# A nanobody against a fungal lipid transfer protein

The surface this nanobody covers is a set of strands and their neighboring loops, a mix of greasy and polar side chains. It belongs to the phosphatidylglycerol/phosphatidylinositol transfer protein of Funneliformis. Nothing here was measured: the structures and all effects on binding are computed.

Target sequence: MGTVYTYGSIIPPTKLQVTFSPEVPVAGQMDEVTISGKFTKDITENTELVVAFIDSNGAALADPTKLPACTGSGCSIKAGEQYTQTVEIQAPDSIPHSTDIFIVMGNSKTDVIGCAYVKL

Starting nanobody: EVQLVESGGGLVQAGGSLRLSCAASGSLYVIILMGWYRQAPGKQRVVVASIRSGGSTKYSNSVKGRFTISRDNAKNTVYLQMNSLKPEDTAVYYCWLKLFGSEKYWGQGTQVTVSS

A model of the two together, with the target as the first chain:
């Protein structure tokens, strides 16, 4: 369902829990994605979710979707608190077999809070 | 800055085996794909094998059944176990990886020479 990836040499990102509605994204349509978990870092208005559909050669099928991880002015979820958010994404117009979905939550390339990989 | 450190190349008799290793370090992010290319003398660099974050693998037709790619996520290391080597496998083997949202990074290459 999701995968935790090693990030640098210190602490790997925590696995995001991810569900889709429809459960399998339909090419060209909006899909609701629910992301959840408890994390070791604060999630703030500057924290982003990045969602990408990646083919078997590592190429993105469409431009990645970038969304705020925490909506609402002054939004903050403290480390250790339960995080849950539902967002809408646009699925690519074509979704080949062996496509993966990568979901990354973080403040920067060096400050990743969590990630998941979903095998379609 | 990403660094790729390759090891395991060398000279081996046909029918033999070698294991290549490639350790990634530096400003890593989310690794989405790792793999090996090779370049024989006078030829273009071509894919040998790749492994996705979830463990799915792909192989060129010329190495299927003889080569096995694997990875150790804790060490950010990819391996290529090369069995039943043939003279046609002689090439410089290049490790590479692709980070989420970024370009490919390449190793310096390691020579593999298979004598008949």
């Amino acid at each position: 369902m999701g995968t935790v990836y090693t990030y640098g040499s210190i602490i790997p990102p925590t696995k995001l829990q991810v569900t889709f509605s429809p459960e399998v994204p339909v090419a060209g349509q909006m899909d609701e994605v629910t992301i959840s978990g408890k994390f070791t870092k604060d999630i703030t208005e500057n924290t982003e979710l990045v969602v990408a559909f990646i083919d078997s050669n590592g190429a993105a099928l469409a431009d990645p979707t970038k969304l705020p991880a925490c909506t609402g002015s002054g939004c903050s979820i403290k480390a250790g608190e339960q995080y849950t958010q539902t967002v809408e994404i646009q699925a690519p117009d074509s979704i080949p077999h062996s496509t993966d979905i990568f979901i990354v939550m973080g403040n920067s390339k060096t400050d990743v809070i969590g990630c998941a990989y979903v095998k379609l | 800055e990403v660094q790729l450190v390759e090891s395991g190349g060398g000279l081996v008799q046909a029918g033999g085996s070698l294991r290549l290793s490639c350790a990634a370090s530096g400003s890593l992010y989310v690794i989405i794909l790792m793999g090996w290319y090779r370049q024989a003398p006078g030829k273009q660099r071509v894919v040998v094998a790749s492994i996705r974050s979830g463990g799915s693998t792909k192989y060129s037709n010329s190495v299927k059944g003889r080569f096995t790619i694997s990875r150790d996520n804790a060490k950010n290391t990819v391996y290529l176990q090369m069995n039943s080597l043939k003279p046609e496998d002689t090439a410089v083997y290049y490790c590479w990886l692709k980070l989420f949202g970024s370009e490919k990074y390449w190793g310096q290459g390691t020579q593999v020479t298979v004598s008949s």

Numbering runs sequentially along each chain, without an antibody scheme. Residues belong to the binder unless identified as the target's.

## CDR3, CDR1 and the hydrophobic strands

What happens with leucine in place of Phe100? This CDR3 ring rests on the target's Val50, Ala52, Phe102 and Val104. The edit comes out far ahead in the prediction and becomes the running best. Leu100 lies against target Ile54, which Ile32 now reaches too. A smaller, more flexible hydrophobic side chain may let both loops settle more comfortably.

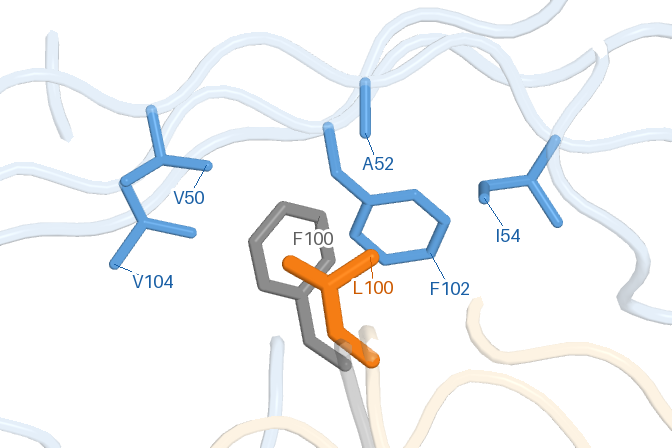
Leucine in place of Phe100 near target Val50, Ala52, Ile54, Phe102 and Val104, with the old side chain gray, the new one orange and the target blue. Only one of the repeated predictions is pictured each time, with dashes for its possible hydrogen bonds; the description keeps to bonds found in a majority of the models.

How about valine in place of Ile31, with glutamine in place of Leu100? Ile31, in CDR1, grazes target Tyr7 and Phe102, while Leu100 contacts target Ile54. The calculation strongly disfavors the pair, and finds no reliable binding pose. A polar amide on a greasy patch is a plausible cause, though the valine may contribute.

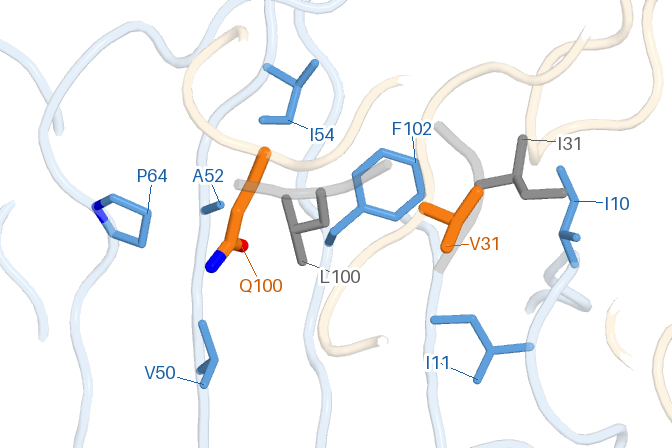
Glutamine in place of Leu100 and valine in place of Ile31, with target Ile10, Ala52, Ile54 and Phe102.

What does valine in place of Ile32 do? This CDR1 isoleucine touches target Ile54, Gly58 and Phe102. The edit is predicted to be neutral, so isoleucine stays. Valine loses the glycine but keeps both hydrophobic partners, which probably matter more.

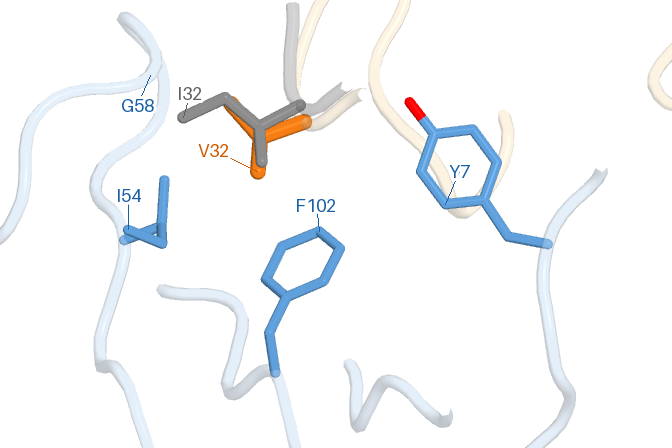
Valine in place of Ile32, with target Tyr7, Ile54, Gly58 and Phe102.

## Charged side chains in CDR2 and CDR3

What follows from tyrosine in place of Lys58 and leucine in place of Lys98? Lys58, in CDR2, hydrogen-bonds to target Ser56 and Asn57, and Lys98, in CDR3, leans on target Gly58. This variant is expected to be a much weaker binder. Its placement on the target is uncertain. That polar loop may need long, flexible hydrogen-bond donors, but the two edits cannot be judged separately.

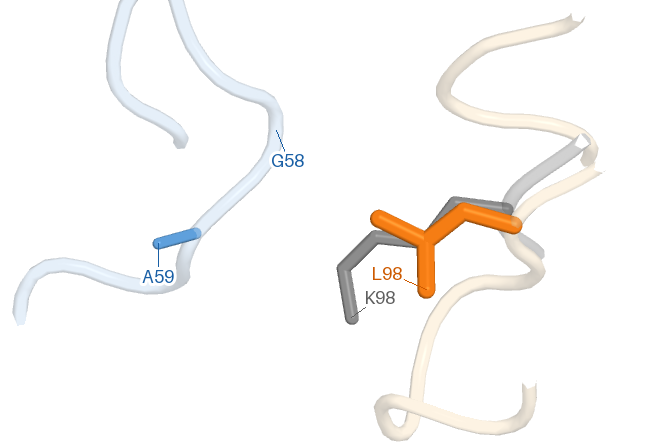
Leucine in place of Lys98, with target Gly58 and Ala59.

Does aspartate in place of Glu103 matter? This CDR3 glutamate has no lasting contact with the target. The prediction is essentially unchanged, and glutamate is kept. Aspartate finds no partner either, and a new hydrogen bond elsewhere, from binder Ser56 to target Lys119, brings no evident gain.

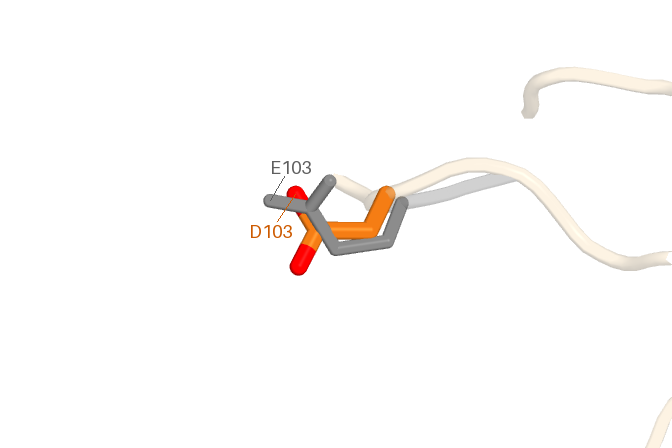
Aspartate in place of Glu103, with no target residue close enough to draw.

What about tyrosine in place of Arg52, with glutamate in place of Lys98? Arg52, in CDR2, forms a salt bridge with target Asp100, hydrogen-bonds to the backbone of target Ser98 and touches target Ser56. Lys98 sits against target Gly58. Together the edits are computed to be very unfavorable. No dependable pose emerges. Tyrosine may fit poorly, or the reversed charge at 98 may be unwelcome on this acidic target.

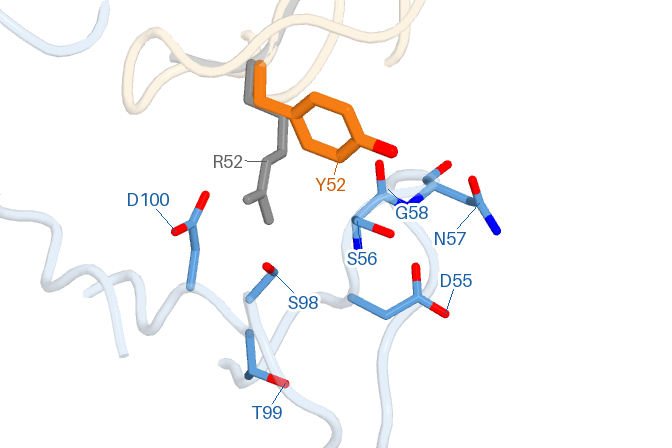
Tyrosine in place of Arg52, laid onto the earlier design's pose, with target Ser56, Ser98 and Asp100.

And threonine in place of Arg52, with alanine in place of Ser53? Arg52 has the same salt bridge and contacts, and Ser53 lies against target Tyr7 and Phe102. The calculation favors this pair, which joins Leu100 in the running best.

The nanobody shifts, giving up the salt bridge, and Thr52 touches just target Ser56. Ala53 nestles against target Phe102 and Tyr117, and its backbone hydrogen-bonds to target Asp100 and Tyr117. More hydrogen bonds appear from the Gly54 backbone to target Asp100, from binder Ser56 to target Ser98, and from framework Asn73 to target Tyr117. Small side chains probably let the CDR2 backbone approach the strands, though neither edit can be credited alone.

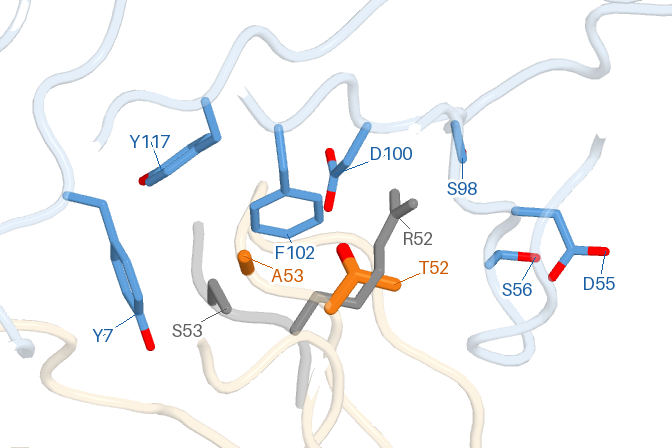
Threonine in place of Arg52 and alanine in place of Ser53, with target Ser56, Ser98, Asp100, Phe102 and Tyr117.

## Around the target's Ile54 and Asn57

What is the effect of glycine in place of Leu33? This CDR1 leucine rests against target Asn57. The variant falls far behind in the prediction. Gly33 makes no steady contact, and the backbone hydrogen bonds of Ala53 and Gly54 disappear. That suggests the leucine helps hold CDR2 in position.

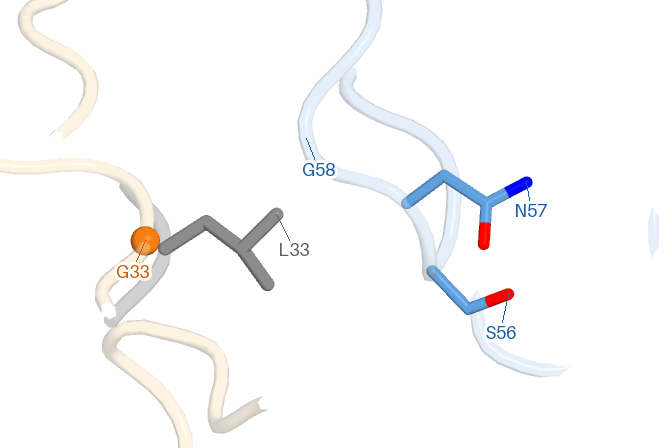
Glycine in place of Leu33, with target Ser56, Asn57 and Gly58.

How does methionine in place of Leu100 fare? The leucine now touches target Ala52 and Ile54. The calculation finds little difference, and leucine remains. Methionine keeps target Ala52 and trades target Ile54 for Phe102, so the patch seems to accept either flexible, medium-sized hydrophobic side chain.

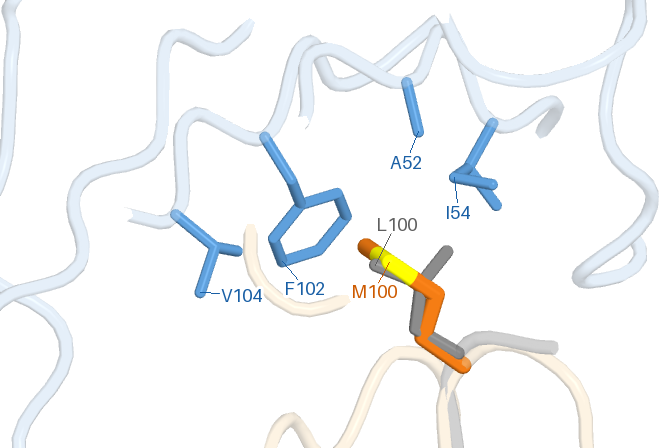
Methionine in place of Leu100, with target Ala52, Ile54, Phe102 and Val104.

What comes of proline in place of Ile32 and alanine in place of binder Ser56? Ile32 contacts target Ile54, Gly58 and Phe102, and the serine hydrogen-bonds to target Ser98. The combination is predicted to be deleterious. Proline keeps the two hydrophobic partners, but Ala56 only brushes target Ser98, the pose moves, and Val30 leaves target Val104. Either the missing hydroxyl or a backbone constrained by proline could be responsible.

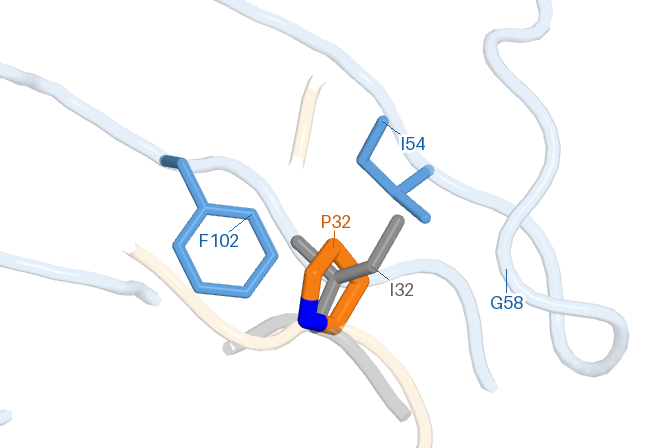
Proline in place of Ile32, with target Ile54, Gly58 and Phe102.

## CDR1 and its neighbors across the sheet

What happens with threonine in place of Tyr29 and tyrosine in place of Leu100? Tyr29 spreads over target Val104, Lys109 and Val112, while Leu100 meets target Ala52 and Ile54. Predicted binding is much weaker, with no trustworthy pose. Threonine probably cannot cover the same surface, and an aromatic ring returns to a position where leucine outdid phenylalanine. Either could account for the drop.

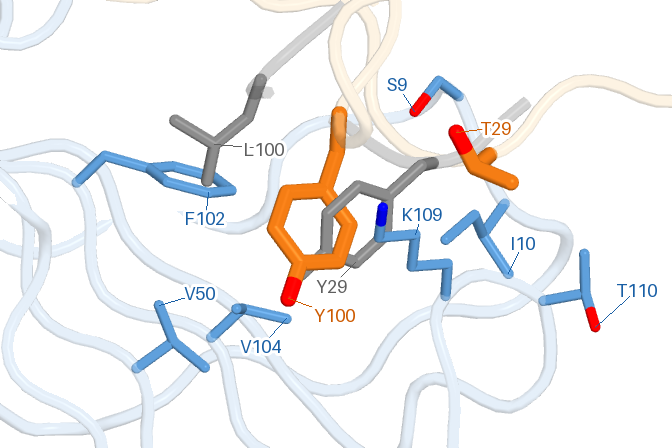
Threonine in place of Tyr29 and tyrosine in place of Leu100, with target Ile10, Val50, Phe102, Val104 and Lys109.

How about leucine in place of Tyr29, with valine in place of Ile31? Tyr29 covers that same patch, and the Ile31 backbone now hydrogen-bonds to target Tyr7. These edits are strongly disfavored by the calculation. The binder shifts, leaving Leu29 just grazing target Thr6 and Ile10, and Val31 grazing target Phe102. Ala53 loses its bond to target Asp100, binder Ser56 its bond to target Ser98, and Leu100 its contact with target Ala52. Trimming CDR1 seems to unsettle the whole interface, although neither edit is tested alone.

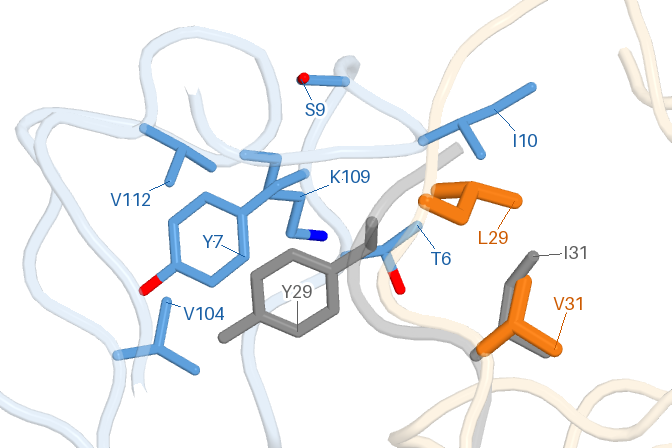
Leucine in place of Tyr29 and valine in place of Ile31, with target Thr6, Tyr7, Ile10, Val104, Lys109 and Val112.

What does tyrosine in place of Ile31 do by itself? The isoleucine's steady link is its backbone hydrogen bond to target Tyr7. The edit is computed to be highly unfavorable, and the pose becomes uncertain. The contacts do not explain this, since tyrosine has the same backbone. Perhaps the isoleucine side chain supports the shape of CDR1.

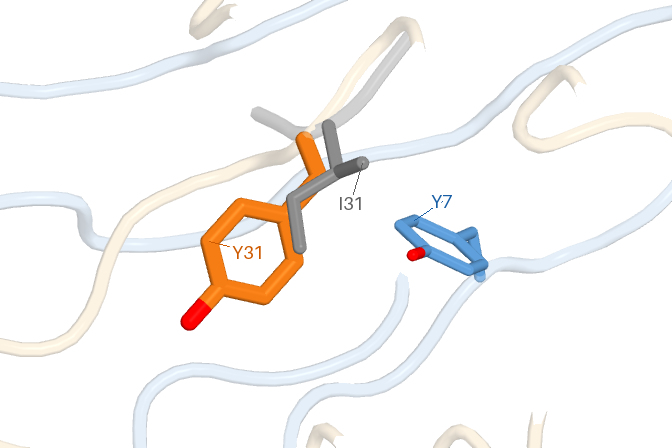
Tyrosine in place of Ile31, with target Tyr7.

What about phenylalanine in place of Leu33, with isoleucine in place of Leu100? The first leucine touches target Asn57, the second target Ala52 and Ile54. The pair comes out far behind in the prediction and has no convincing pose. Both positions stay hydrophobic, so shape is the likely issue, whether the larger ring or isoleucine's branch near the backbone.

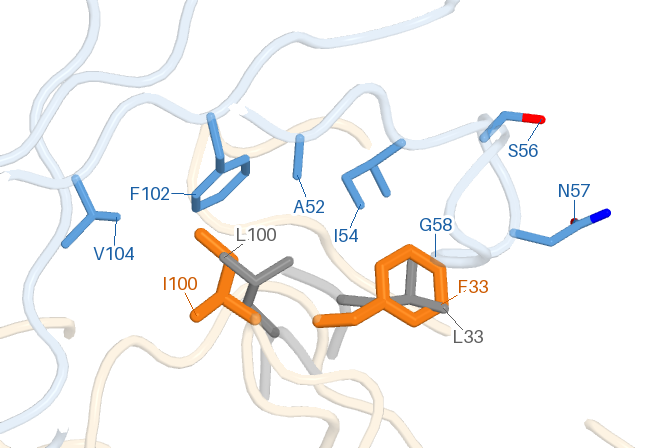
Isoleucine in place of Leu100 and phenylalanine in place of Leu33, with target Ala52, Ile54, Asn57 and Phe102.

How does tyrosine in place of Val30 fare? This CDR1 valine sits among target Tyr7, Phe102 and Val104. The variant is expected to bind far more weakly. Tyr30 keeps target Val104 and reaches Lys109 but leaves both aromatic partners, while Tyr29 loses its own contact with that valine. The ring appears too large for the niche and may crowd its neighbor.

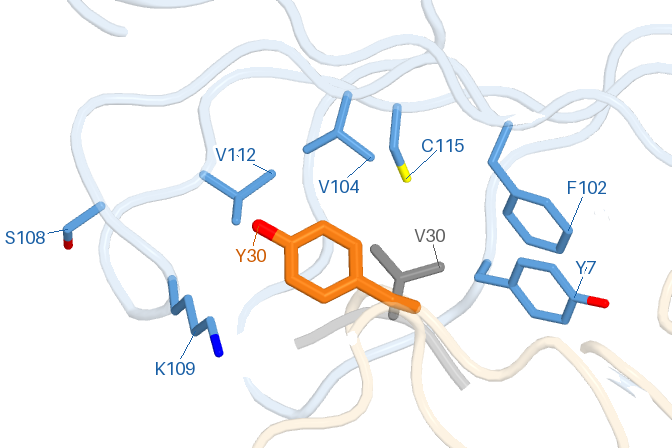
Tyrosine in place of Val30, with target Tyr7, Phe102, Val104 and Lys109.

## The edges of CDR2 and CDR3

What follows from threonine in place of binder Ser56 and glycine in place of Ser102? The CDR2 serine hydrogen-bonds to target Ser98, while Ser102, in CDR3, has no steady partner. The pair is predicted to be beneficial and is carried forward. Thr56 rests on target Ser98 and hydrogen-bonds to target Lys119, and Gly102 has no steady partner either. Leu33 loses its contact with target Asn57, and Leu100 with target Ala52. Threonine's combination of methyl and hydroxyl may suit this edge, but glycine could also help by relaxing CDR3.

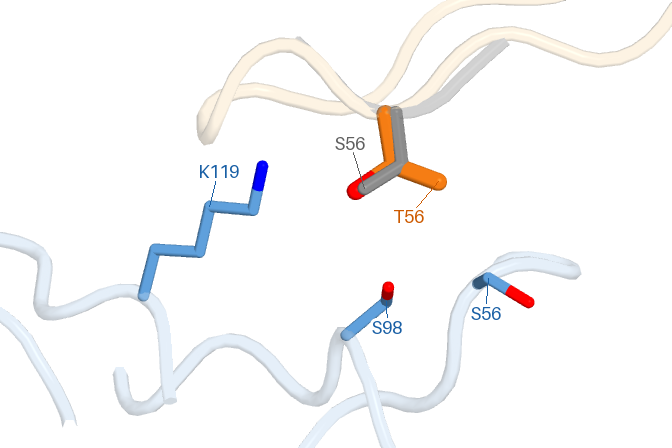
Threonine in place of binder Ser56, with target Ser56, Ser98 and Lys119.

## The whole interface

The best design overall carries Thr52, Ala53, Thr56, Leu100 and Gly102. It comes out far ahead of the start in the prediction, with a confidently modelled interface.

Final nanobody: EVQLVESGGGLVQAGGSLRLSCAASGSLYVIILMGWYRQAPGKQRVVVASITAGGTTKYSNSVKGRFTISRDNAKNTVYLQMNSLKPEDTAVYYCWLKLLGGEKYWGQGTQVTVSS

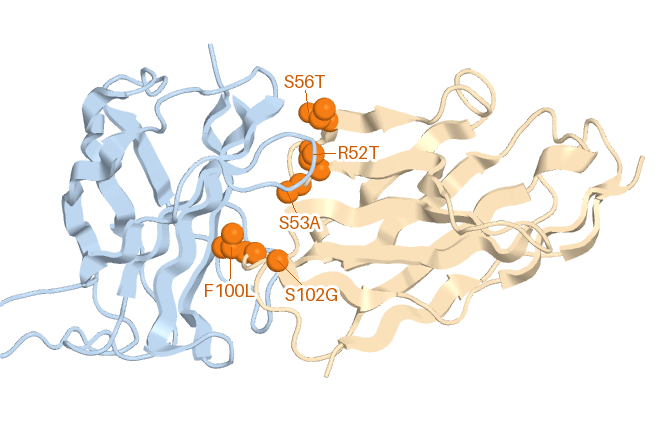
The final complex, with the target pale blue, the binder pale orange and the side chains that differ from the start as orange spheres.

On the target's hydrophobic strands, the predictions favor closely fitted nonpolar side chains: compact valine at 30 against target Phe102, Val104 and Cys115, isoleucine or valine at 32 against target Ile54 and Phe102, and leucine or methionine at 100. They also favor keeping Tyr29 over target Lys109 and Val112, along with Ile31 and Leu33, which may act mainly as supports.

On the polar side, they favor small residues at 52 and 53, with the CDR2 backbone bonding to target Asp100 and Tyr117, and Asn73 also bonding to that tyrosine. Threonine at 56 reaches target Lys119, in company with glycine at 102. Lys58 and Lys98 hydrogen-bond to the target loop from Ser56 to Gly58. Glu103 ends up in a salt bridge with target Lys109, though aspartate made no difference earlier.

The calculations argue against tyrosine at 30 or 31, glycine at 33 and phenylalanine at 100. Replacing Tyr29, Lys58 or Lys98, or putting glutamine, tyrosine or isoleucine at 100, also looks risky, but that evidence comes only from paired edits.